Heavy and light chain substitutions against a MaoC-like domain-containing protein

The target is a MaoC-like domain-containing protein from the Terrabacteria group; the sequence shown may be one domain of it.

Target sequence: MNNYPTMSTVQIGDELPKMKKQASEAELFLYSAASFNPHRIHYDRAYANFEGHDDLVVHGPLQGSWLTQFVTDWAGPRARLLSIEWQNRASAFVGDELIFAGTVTAIDQANTSVELEISEKNIDGTLLMPAKANVRLAGA

Starting antibody Fv, heavy chain then light chain, each numbered sequentially from its first residue: VH: QVQLQESGPGLVKPSETLSLTCTVSGSVLEKFTWHWVRQPPGKGLEGLGVIFTRGNRFYNSALMSRVTISKDNSKSQVSLKMSSLTAADTAVYYCARRKSGLGDDVWGQGTTVTVSS VL: DIQMTQSPSSLSASLGDRVTISCSASQGIGDRLNWYQQKPDGTVKLLIYYADNLKSGVPSRFSGSGSGTDYTLTISSLQPEDIATYYCQQGLRALPTFGGGTKLEIK

Here is the predicted structure of the unmutated complex.
């Protein structure tokens, strides 16, 4: 039996296991190709600097996909992601160690769902993306 | 607790070269962009130039022929040189730490430079 | 170069007043707008970054708003320690540029 949360086991204040991500230049190239996003800030460091970025910029949608993965890895295959939303507070850069954390903040027994507050921060503790998710969990 | 401290000559003569040093403690130079800013008496803040994490430099277009910014990671120092000084270069000179998207989040106290015969 | 225009250039207000300072960019800057406070002793501090994000440790009476070319700094209830000159700054390009400043005085 996997140790996924259920409505009978979940508690407000539960913390999700932390997840880490670190994008390489190759990964950014591949994501640009897959998403048809040729913006030079993702692969041309001198141009990223020209636009005021310290280094190559990680795509916002890629970070959003990591937020989604973070939630679904915790919730497991019997759960259903109902919604996820995030804000872009600061850029992530190539080579940054990105840390995902989350906490259960509300439980709705009637709808078999929980609300999560989630964050992506860099190793310096800077908040890059605050997010919220709603997840339907299994009953038992 | 990052601290930045500018140091320089105080008084310099016209036509000479200004050399300023910003000494950094509590921060790694190569993780941030470093910004030199000045303020002439009674006037606003004017950016002079930046040096990025990998060493790329960008300068104020009006001053670019006279300004050079460099850094020495082993000494934790960022330097400004400005040639061909005139009275118009009299100002308080600041160094600042910059991270993109977060602005100039740490500033030095500033050092006064007076250009006078 | 991106020109930043602040208004007013100086402002006098009473303690407790709501104060609004405007900043206009010569082109859209994608919310890459920072606000700085310079105290009379010359000390400069970042207040707000990315148009509306309050720097840690800055009092909640400060707020930022705006988009595109037009941005605003608001002090909800003026306090004595808010006597300063305020600068906006675009962060869209490699070399940031500042507005001309707004000198804020009490009374």
């Amino acid at each position: 039996m996997n140790n996924y949360p259920t409505m009978s086991t979940v508690q407000i204040g539960d913390e999700l296991p932390k997840m880490k991500k670190q994008a390489s230049e190759a990964e950014l190239f591949l994501y640009s190709a897959a998403s048809f996003n040729p913006h030079r800030i993702h692969y041309d460091r001198a141009y990223a600097n020209f636009e005021g970025h310290d280094d190559l910029v990680v795509h916002g949608p890629l970070q959003g996909s990591w937020l989604t993965q973070f939630v679904t890895d915790w919730a497991g295959p019997r759960a259903r992601l109902l919604s996820i939303e995030w804000q872009n507070r600061a850029s992530a850069f190539v080579g940054d160690e990105l840390i995902f954390a989350g906490t259960v903040t509300a439980i709705d027994q009637a709808n078999t769902s929980v609300e999560l507050e989630i964050s992506e921060k860099n190793i310096d503790g800077t908040l890059l993306m605050p997010a919220k998710a709603n997840v339907r969990l299994a009953g038992a | 607790q990052v601290q930045l401290q500018e140091s320089g000559p105080g008084l310099v003569k016209p036509s000479e070269t200004l050399s300023l040093t910003c000494t950094v403690s509590g921060s790694v130079l190569e993780k941030f962009t470093w910004h030199w800013v000045r303020q002439p008496p009674g006037k606003g803040l004017e950016g002079l130039g930046v040096i990025f994490t990998r060493g790329n430099r960008f300068y104020n277009s009006a001053l670019m022929s006279r300004v050079t910014i460099s850094k020495d990671n082993s000494k934790s120092q960022v330097s400004l040189k400005m040639s061909s000084l005139t009275a118009a270069d009299t100002a308080v000179y600041y160094c600042a730490r910059r991270k993109s998207g977060l602005g100039d989040d740490v500033w030095g106290q500033g050092t006064t430079v007076t250009v006078s015969s | 170069d991106i020109q930043m225009t602040q208004s007013p250039s100086s402002l006098s207000a009473s303690l407790g007043d709501r104060v609004t300072i405007s900043c206009s960019a010569s082109q859209g800057i994608g919310d890459r707008l920072n606000w700085y406070q310079q105290k009379p002793d010359g000390t400069v501090k970042l207040l707000i970054y990315y148009a509306d994000n309050l720097k840690s440790g800055v009092p909640s009476r400060f707020s930022g708003s705006g988009s595109g070319t037009d941005y605003t700094l608001t002090i909800s209830s003026l306090q004595p320690e808010d006597i300063a000159t305020y600068y906006c700054q675009q962060g869209l390009r490699a070399l940031p540029t500042f507005g001309g400043g707004t000198k804020l005085e009490i009374k």

Every structure and every binding effect described here is a computed prediction, and none has been measured.

1. Q: The starting design is the first reference. In CDR-H3, heavy p.Lys99Asp reverses a charge and heavy p.Leu102Val trims a hydrophobic side chain. What does the pair do?

A: Predicted affinity decreases. In the reference, Lys99 only grazes target Asp54 and Asn122, and Leu102 only grazes target Thr126. The variant's pose is not predicted reliably, so no new contacts can be read. Such slight contacts do not explain the drop, and the two effects cannot be separated. The reference stays as it is.

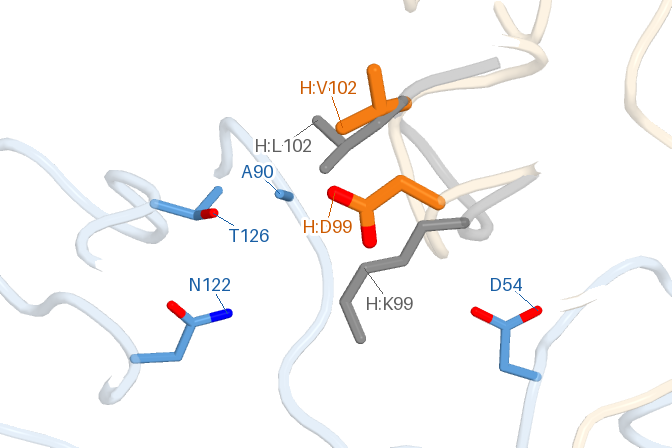
Heavy p.Lys99Asp and p.Leu102Val laid onto the earlier design's pose, with old side chains in gray, new ones in orange and target residues Asp54, Ala90, Asn122 and Thr126 in blue. The close-ups each come from a single predicted structure, whose polar contacts are dashed; the text counts only contacts that most of the models share.

2. Q: Heavy p.Thr33His, in CDR-H1, brings in a larger ring. Heavy p.Phe58Asn, in CDR-H2, swaps an aromatic side chain for a small polar one. How does this round compare with the reference?

A: It ranks lower in the predictions. Thr33 had hydrogen-bonded to target Asp54, while Phe58 had packed against target Asn49 and Phe50. Neither new residue has a trustworthy modelled position. One possible reason is that asparagine cannot replace the aromatic surface of Phe58, though His33 may share the blame. Both substitutions are dropped.

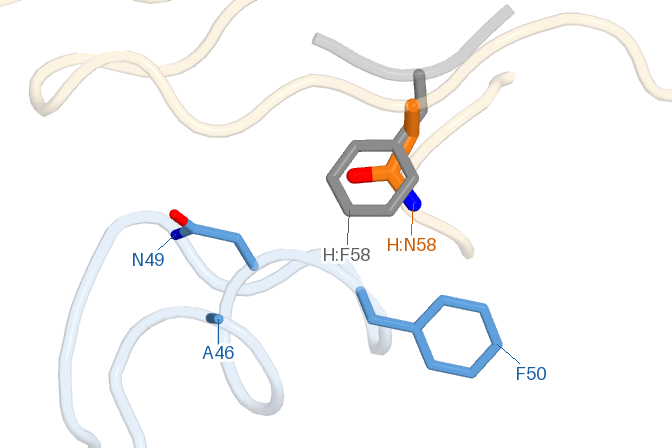
Heavy p.Phe58Asn beside target residues Ala46, Asn49 and Phe50.

3. Q: Heavy p.Thr53Arg, in CDR-H2, introduces a long, positively charged side chain. Light p.Asn53Tyr, in CDR-L2, introduces an aromatic one. What is the combined effect?

A: Predicted affinity increases by a large margin. Thr53 made one hydrogen bond to the backbone of target Asp54; Arg53 packs against target Asp54, Asp55 and Phe93 and forms a salt bridge with target Asp96. On the light chain, Tyr53 packs on target Arg89, where Asn53 had hydrogen-bonded. Heavy Lys99 also gains a hydrogen bond to target Thr126, and heavy Leu102 packs on target Ala90. Arginine's positive charge plausibly suits this acidic patch, but the round does not divide the credit. Both substitutions enter the reference.

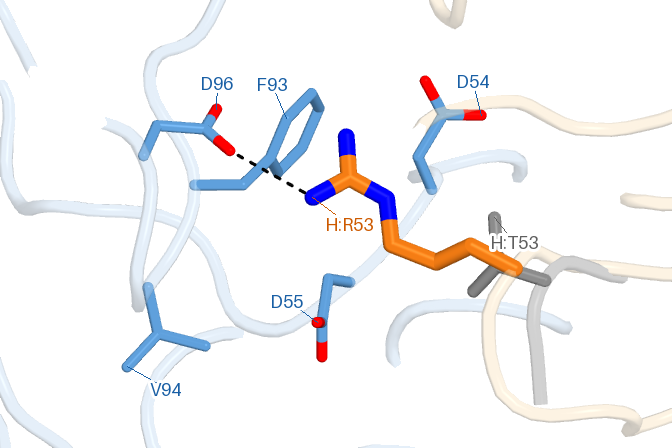
Heavy p.Thr53Arg beside target residues Asp54, Asp55, Phe93, Val94 and Asp96.

4. Q: Heavy p.Phe32Val, in CDR-H1, removes an aromatic ring. Heavy p.Arg54Lys, in CDR-H2, exchanges one positive side chain for another. Does the ranking move?

A: Predicted affinity is essentially unchanged. Phe32 had only brushed target Asp124, and Val32 has no steady contact. Arg54 had packed on target Arg45, despite their like charges, and paired with target Asp55; Lys54 keeps the packing but not the salt bridge. Heavy Ser100 and Leu102 also lose packing on target Asp54 and Ala90. The retained positive charge may help explain the tolerance. Neither substitution is carried forward.

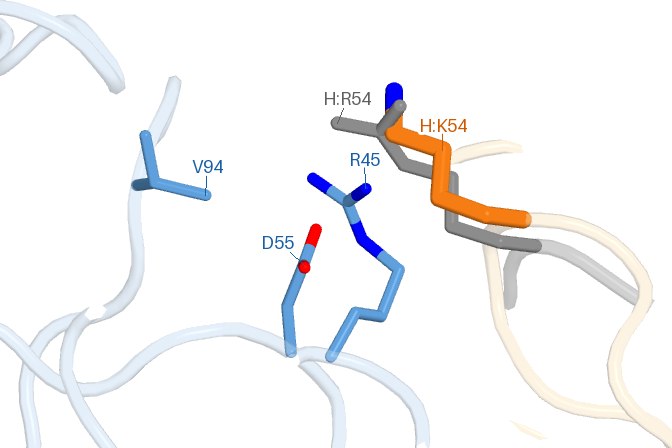
Heavy p.Arg54Lys beside target residues Arg45, Asp55 and Val94.

5. Q: Heavy p.Asn56Arg, in CDR-H2, adds length and charge, while heavy p.Ser100Thr, in CDR-H3, adds a single methyl group. What follows?

A: The pair is computed to be unfavorable. Asn56 gives up its hydrogen bond to target Asn49, and Arg56 packs on target Ala46 and Asn49 instead. Thr100 keeps its backbone hydrogen bond to target Asp54 and adds side-chain hydrogen bonds there, but loses its bond to the backbone of target Gly52 and its packing on target His53 and Asp54. Contacts from heavy Arg53, Lys99 and Leu102 thin out too. Threonine's extra bulk may disturb a close fit, though Arg56 could equally be responsible. The reference is kept.

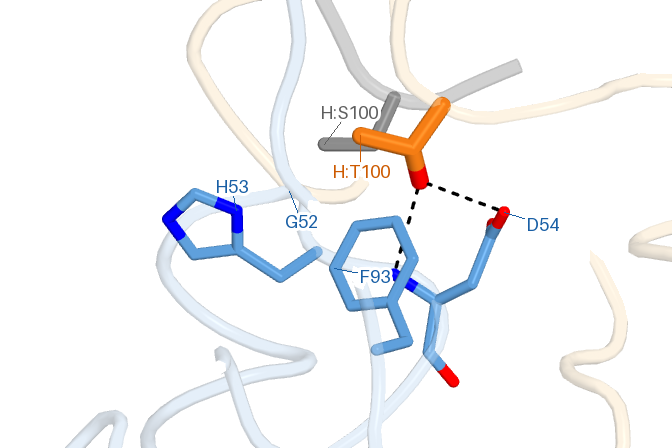
Heavy p.Ser100Thr beside target residues Gly52, His53, Asp54 and Phe93.

6. Q: Heavy p.Phe52Leu, in CDR-H2, replaces an aromatic side chain with an aliphatic one, and light p.Ala94Ile, in CDR-L3, enlarges a small one. Is this an improvement?

A: No, this round ranks lower by prediction. Phe52 had packed on target Asn49, His53 and Asp54, whereas Leu52 reaches only Asn49. Ala94 had packed on target Phe50 and shared a backbone-to-backbone hydrogen bond with it; Ile94 loses both and packs on target Gly52. Heavy Phe58 also loses its packing on Phe50. Leucine's smaller, non-aromatic surface is a likely contributor, but the round does not isolate it. Phe52 and Ala94 remain.

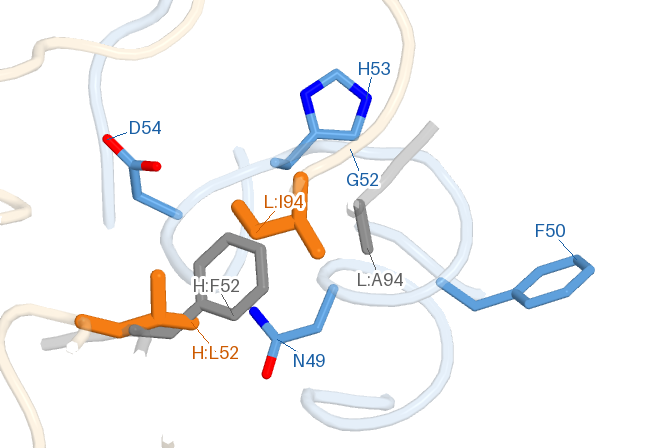
Light p.Ala94Ile and heavy p.Phe52Leu beside target residues Asn49, Phe50, Gly52, His53 and Asp54.

7. Q: Heavy p.Thr33Val, in CDR-H1, exchanges a hydroxyl for a methyl group. Light p.Tyr53Asn, in CDR-L2, restores the starting residue. What changes?

A: Almost nothing: the variant ranks level with the reference in the predictions. Val33 packs on target Asp54 in place of threonine's hydrogen bond, and Asn53 has no steady contact where Tyr53 had packed on target Arg89. Some packing by heavy Ser100 and Leu102, on target His53 and Ala90, also goes. Perhaps neither altered contact contributes much, or two small effects cancel. The reference keeps Thr33 and Tyr53.

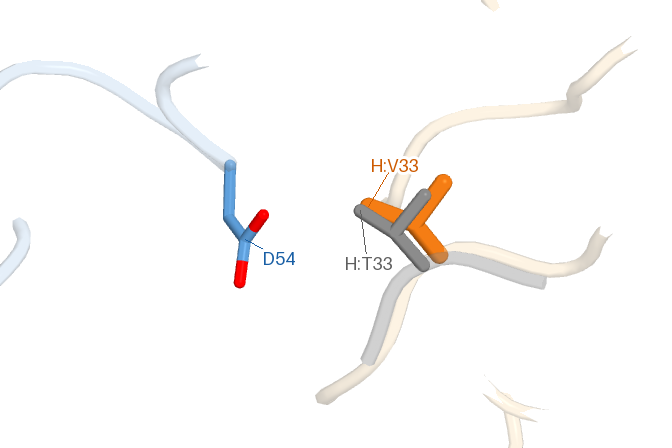
Heavy p.Thr33Val beside target residue Asp54.

8. Q: Heavy p.Phe58Tyr, in CDR-H2, adds a hydroxyl to an aromatic ring, and light p.Tyr50Trp, in CDR-L2, installs a larger ring. Where does the pair rank?

A: It is computed to be neutral. Tyr58 packs on target Phe50 but no longer on Asn49. Light residue 50 is marginal either way, with tyrosine grazing target Arg89 and tryptophan grazing target Asn88. Heavy Arg53 loses its packing on target Phe93. Keeping an aromatic ring at heavy position 58 may be why the change is tolerated. The reference does not change.

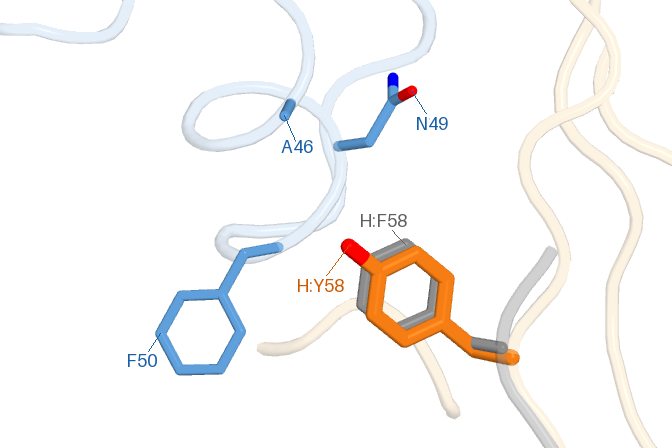
Heavy p.Phe58Tyr beside target residues Ala46, Asn49 and Phe50.

9. Q: Heavy p.Phe52Val, in CDR-H2, cuts an aromatic side chain down to a small aliphatic one. Light p.Arg32Tyr, in CDR-L1, trades a positive charge for a ring. What is the result?

A: Predicted affinity decreases sharply. Phe52 had packed on target Asn49, His53 and Asp54, while Arg32 had touched target Glu51 and His53 only lightly. The variant has no reliable modelled pose, so its own contacts remain unknown. Valine is probably too small to cover phenylalanine's surface, although the loss of Arg32 may matter as well. Both substitutions are rejected.

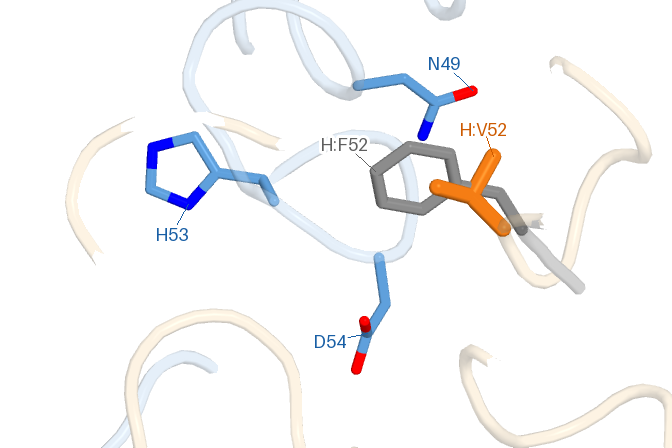
Heavy p.Phe52Val laid onto the earlier design's pose, beside target residues Asn49, His53 and Asp54.

10. Q: In CDR-H3, heavy p.Ser100Arg puts a long charged side chain in place of a small polar one, alongside heavy p.Leu102Val. Does the added charge pay off?

A: The pair is computed to be strongly unfavorable. Arg100 gains a salt bridge with target Asp96 and a hydrogen bond to the backbone of target Ser91, and it still packs on target Phe93. It loses serine's contacts with target Gly52, His53 and Asp54. Val102 has no steady contact where Leu102 had packed on target Ala90. Arginine may simply be too large for serine's place, though the leucine change is a second suspect. The reference retains Ser100 and Leu102.

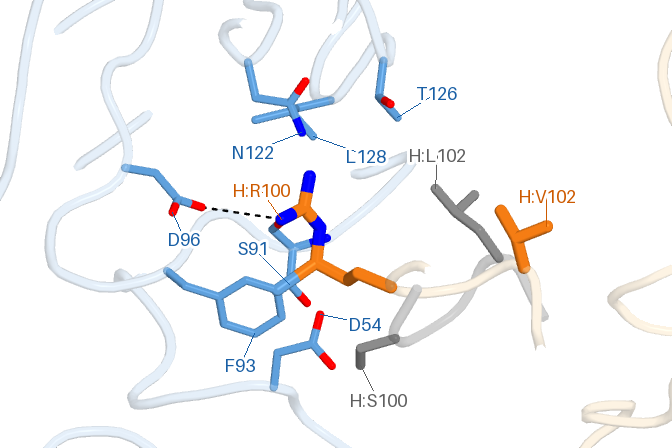
Heavy p.Ser100Arg and p.Leu102Val beside target residues Asp54, Ser91, Phe93, Asp96, Asn122, Thr126 and Leu128.

11. Q: Heavy p.Lys31Arg, in CDR-H1, preserves the charge. Heavy p.Gly101Asn, in CDR-H3, gives a bare position a polar side chain. How do they fare together?

A: Predicted affinity increases. Lys31 had barely touched target Ile123; Arg31 packs on it and forms salt bridges with target Asp96 and Asp124. Gly101 had no steady contact, whereas Asn101 packs on target Ala90, Ser91 and Phe93 and hydrogen-bonds to the backbone of Ser91. Heavy Phe32 gains packing on Asp124, while Lys99, Ser100 and Leu102 each lose a contact. Asparagine probably helps by offering a side chain where glycine has none, but Arg31 may contribute just as much. Both join the reference.

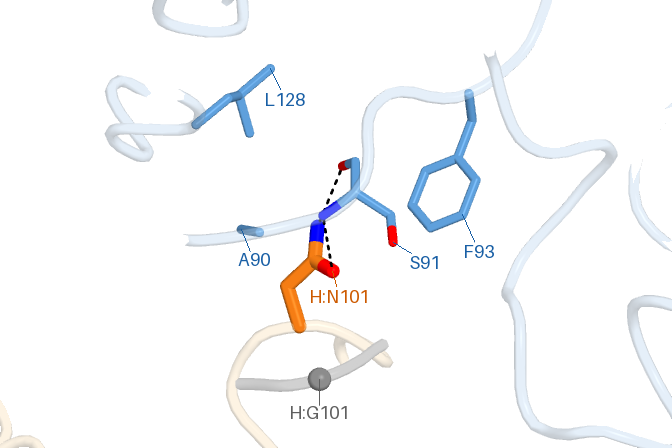
Heavy p.Gly101Asn beside target residues Ala90, Ser91, Phe93 and Leu128.

12. Q: Heavy p.Phe32Val, in CDR-H1, returns in this newer background, now with light p.Arg93Lys in CDR-L3. What does the prediction say?

A: The variant ranks about equal to the reference. Phe32's packing on target Asp124 vanishes. Light Arg93 had packed on target Phe50; Lys93 forms a salt bridge with target Glu51 instead. Heavy Lys99 gains a salt bridge with Asp124, while Arg31 and Asn101 lose packing on target Ile123 and Phe93. These gains and losses may roughly balance. Neither substitution is adopted.

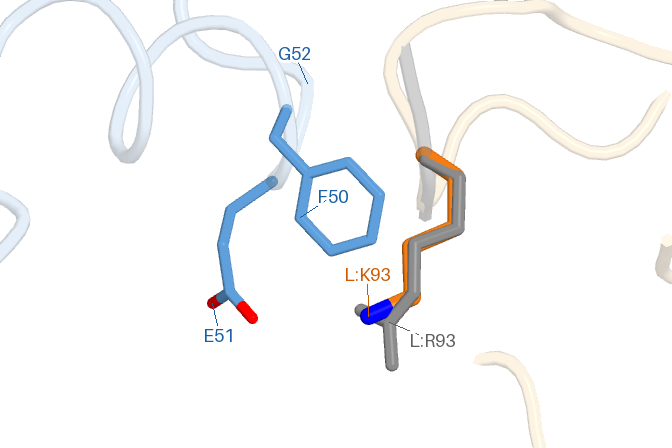
Light p.Arg93Lys beside target residues Phe50, Glu51 and Gly52.

13. Q: Heavy p.Asn56Ile, in CDR-H2, makes a polar position hydrophobic, and heavy p.Ser100Pro, in CDR-H3, brings in a rigid residue. What happens to the ranking?

A: It falls far below the reference in the predictions. Ile56 packs on target Arg45, Ala46 and Asn49 but loses asparagine's hydrogen bond to Asn49. Pro100 keeps no steady contact, where Ser100 had packed on target His53 and hydrogen-bonded to target Asp54 through both side chain and backbone. Heavy Asn101 also loses its contacts with target Ala90 and Ser91, and new salt bridges from Arg53 and Lys99 to Asp54 do not compensate. Proline's lack of a hydroxyl is a plausible factor, with Ile56 a possible accomplice. The reference stands.

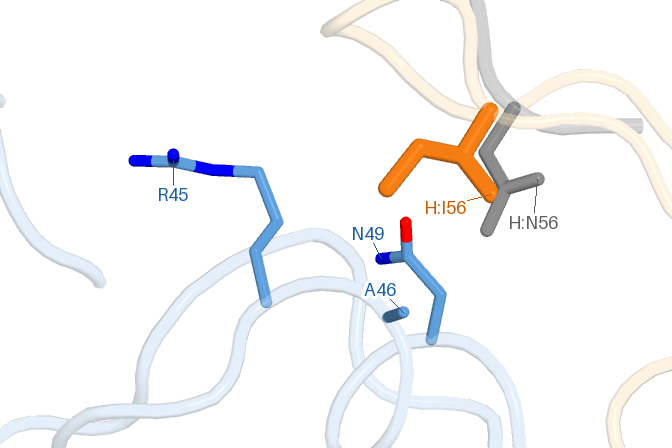
Heavy p.Asn56Ile beside target residues Arg45, Ala46 and Asn49.

14. Q: Heavy p.Lys99Asp, in CDR-H3, is tried again in the current background, this time with light p.Leu92Ala in CDR-L3. Does it behave as in round 1?

A: It does not: this pair is computed to be favorable. Asp99 sits near target Asp54 and Asp124, a like-charge arrangement that would normally be a cost. Ala92, like Leu92, makes only marginal contacts around target Glu51 and Gly52. Elsewhere, heavy Ser100 regains packing on Asp54 and light Arg32 gains a hydrogen bond to the backbone of Gly52, while Phe32 and Asn101 each lose some packing. The direct contacts do not explain the gain, and neither substitution can claim it. Both enter the reference.

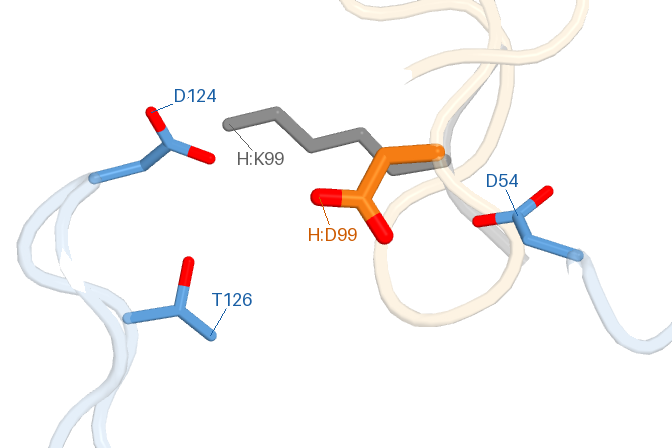
Heavy p.Lys99Asp beside target residues Asp54, Asp124 and Thr126.

15. Q: Heavy p.Ser100Asp, in CDR-H3, adds a negative charge, and light p.Arg32Glu, in CDR-L1, reverses a positive one. What is the effect?

A: Predicted affinity decreases greatly. Asp100 keeps the backbone hydrogen bond to target Asp54 and gains one to target His53, but serine's side-chain hydrogen bonds to Asp54 are gone. Glu32 has no steady contact, where Arg32 had hydrogen-bonded to the backbone of target Glu51 and Gly52. Heavy Phe52 also loses packing on Asp54. Negative charge near target Asp54 and Glu51 is a reasonable explanation, shared between the two changes. The reference is unchanged.

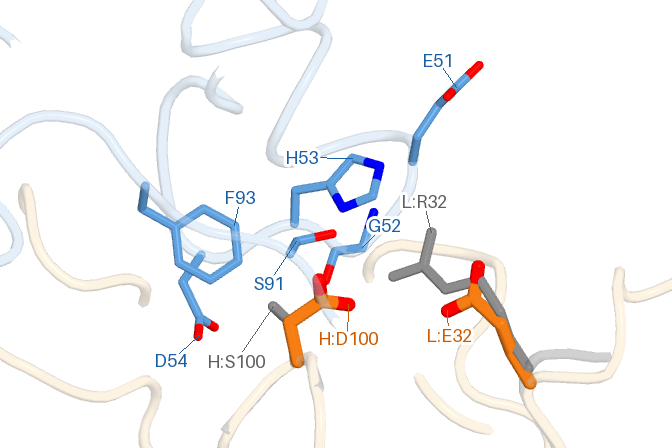
Heavy p.Ser100Asp and light p.Arg32Glu beside target residues Glu51, Gly52, His53, Asp54, Ser91 and Phe93.

The overall best is therefore the round 14 design, which ranks far higher than the start in the predictions. It carries heavy p.Lys31Arg, p.Thr53Arg, p.Lys99Asp and p.Gly101Asn, with light p.Asn53Tyr and p.Leu92Ala.

Final design, heavy chain then light chain: VH: QVQLQESGPGLVKPSETLSLTCTVSGSVLERFTWHWVRQPPGKGLEGLGVIFRRGNRFYNSALMSRVTISKDNSKSQVSLKMSSLTAADTAVYYCARRDSNLGDDVWGQGTTVTVSS VL: DIQMTQSPSSLSASLGDRVTISCSASQGIGDRLNWYQQKPDGTVKLLIYYADYLKSGVPSRFSGSGSGTDYTLTISSLQPEDIATYYCQQGARALPTFGGGTKLEIK

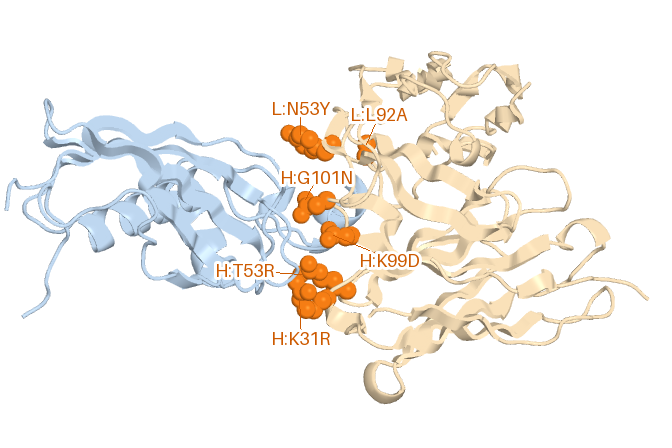
The whole final complex, with the target in pale blue, the binder in pale orange and the side chains that differ from the start as orange spheres.

What this target wants from a binder

The predictions favor positive side chains facing the target's acidic residues: heavy Arg53 toward Asp96 and heavy Arg31 toward Asp124, though each arrived with a partner. At heavy position 54, lysine does about as well as arginine. Heavy Phe52 appears to need its large aromatic surface, since leucine and valine both come in losing pairs. Position 58 tolerates tyrosine but not, it seems, asparagine.

Heavy Ser100 looks best left small and hydroxyl-bearing beside target Asp54: threonine, arginine, proline and aspartate all appear in losing pairs, the last three in heavy losses. Heavy Asn56 is best kept for similar reasons, and Asn101 is favored over glycine. On the light chain, Arg32 and Ala94 seem worth preserving, while position 53 is less certain. Heavy positions 32 and 33 accept valine without a clear cost.

What to avoid is bulk or lost polarity at heavy 100, shrinking heavy Phe52, and assuming that charge alone decides. Asp99 falls in one pairing and rises in another, so its value may depend on its surroundings.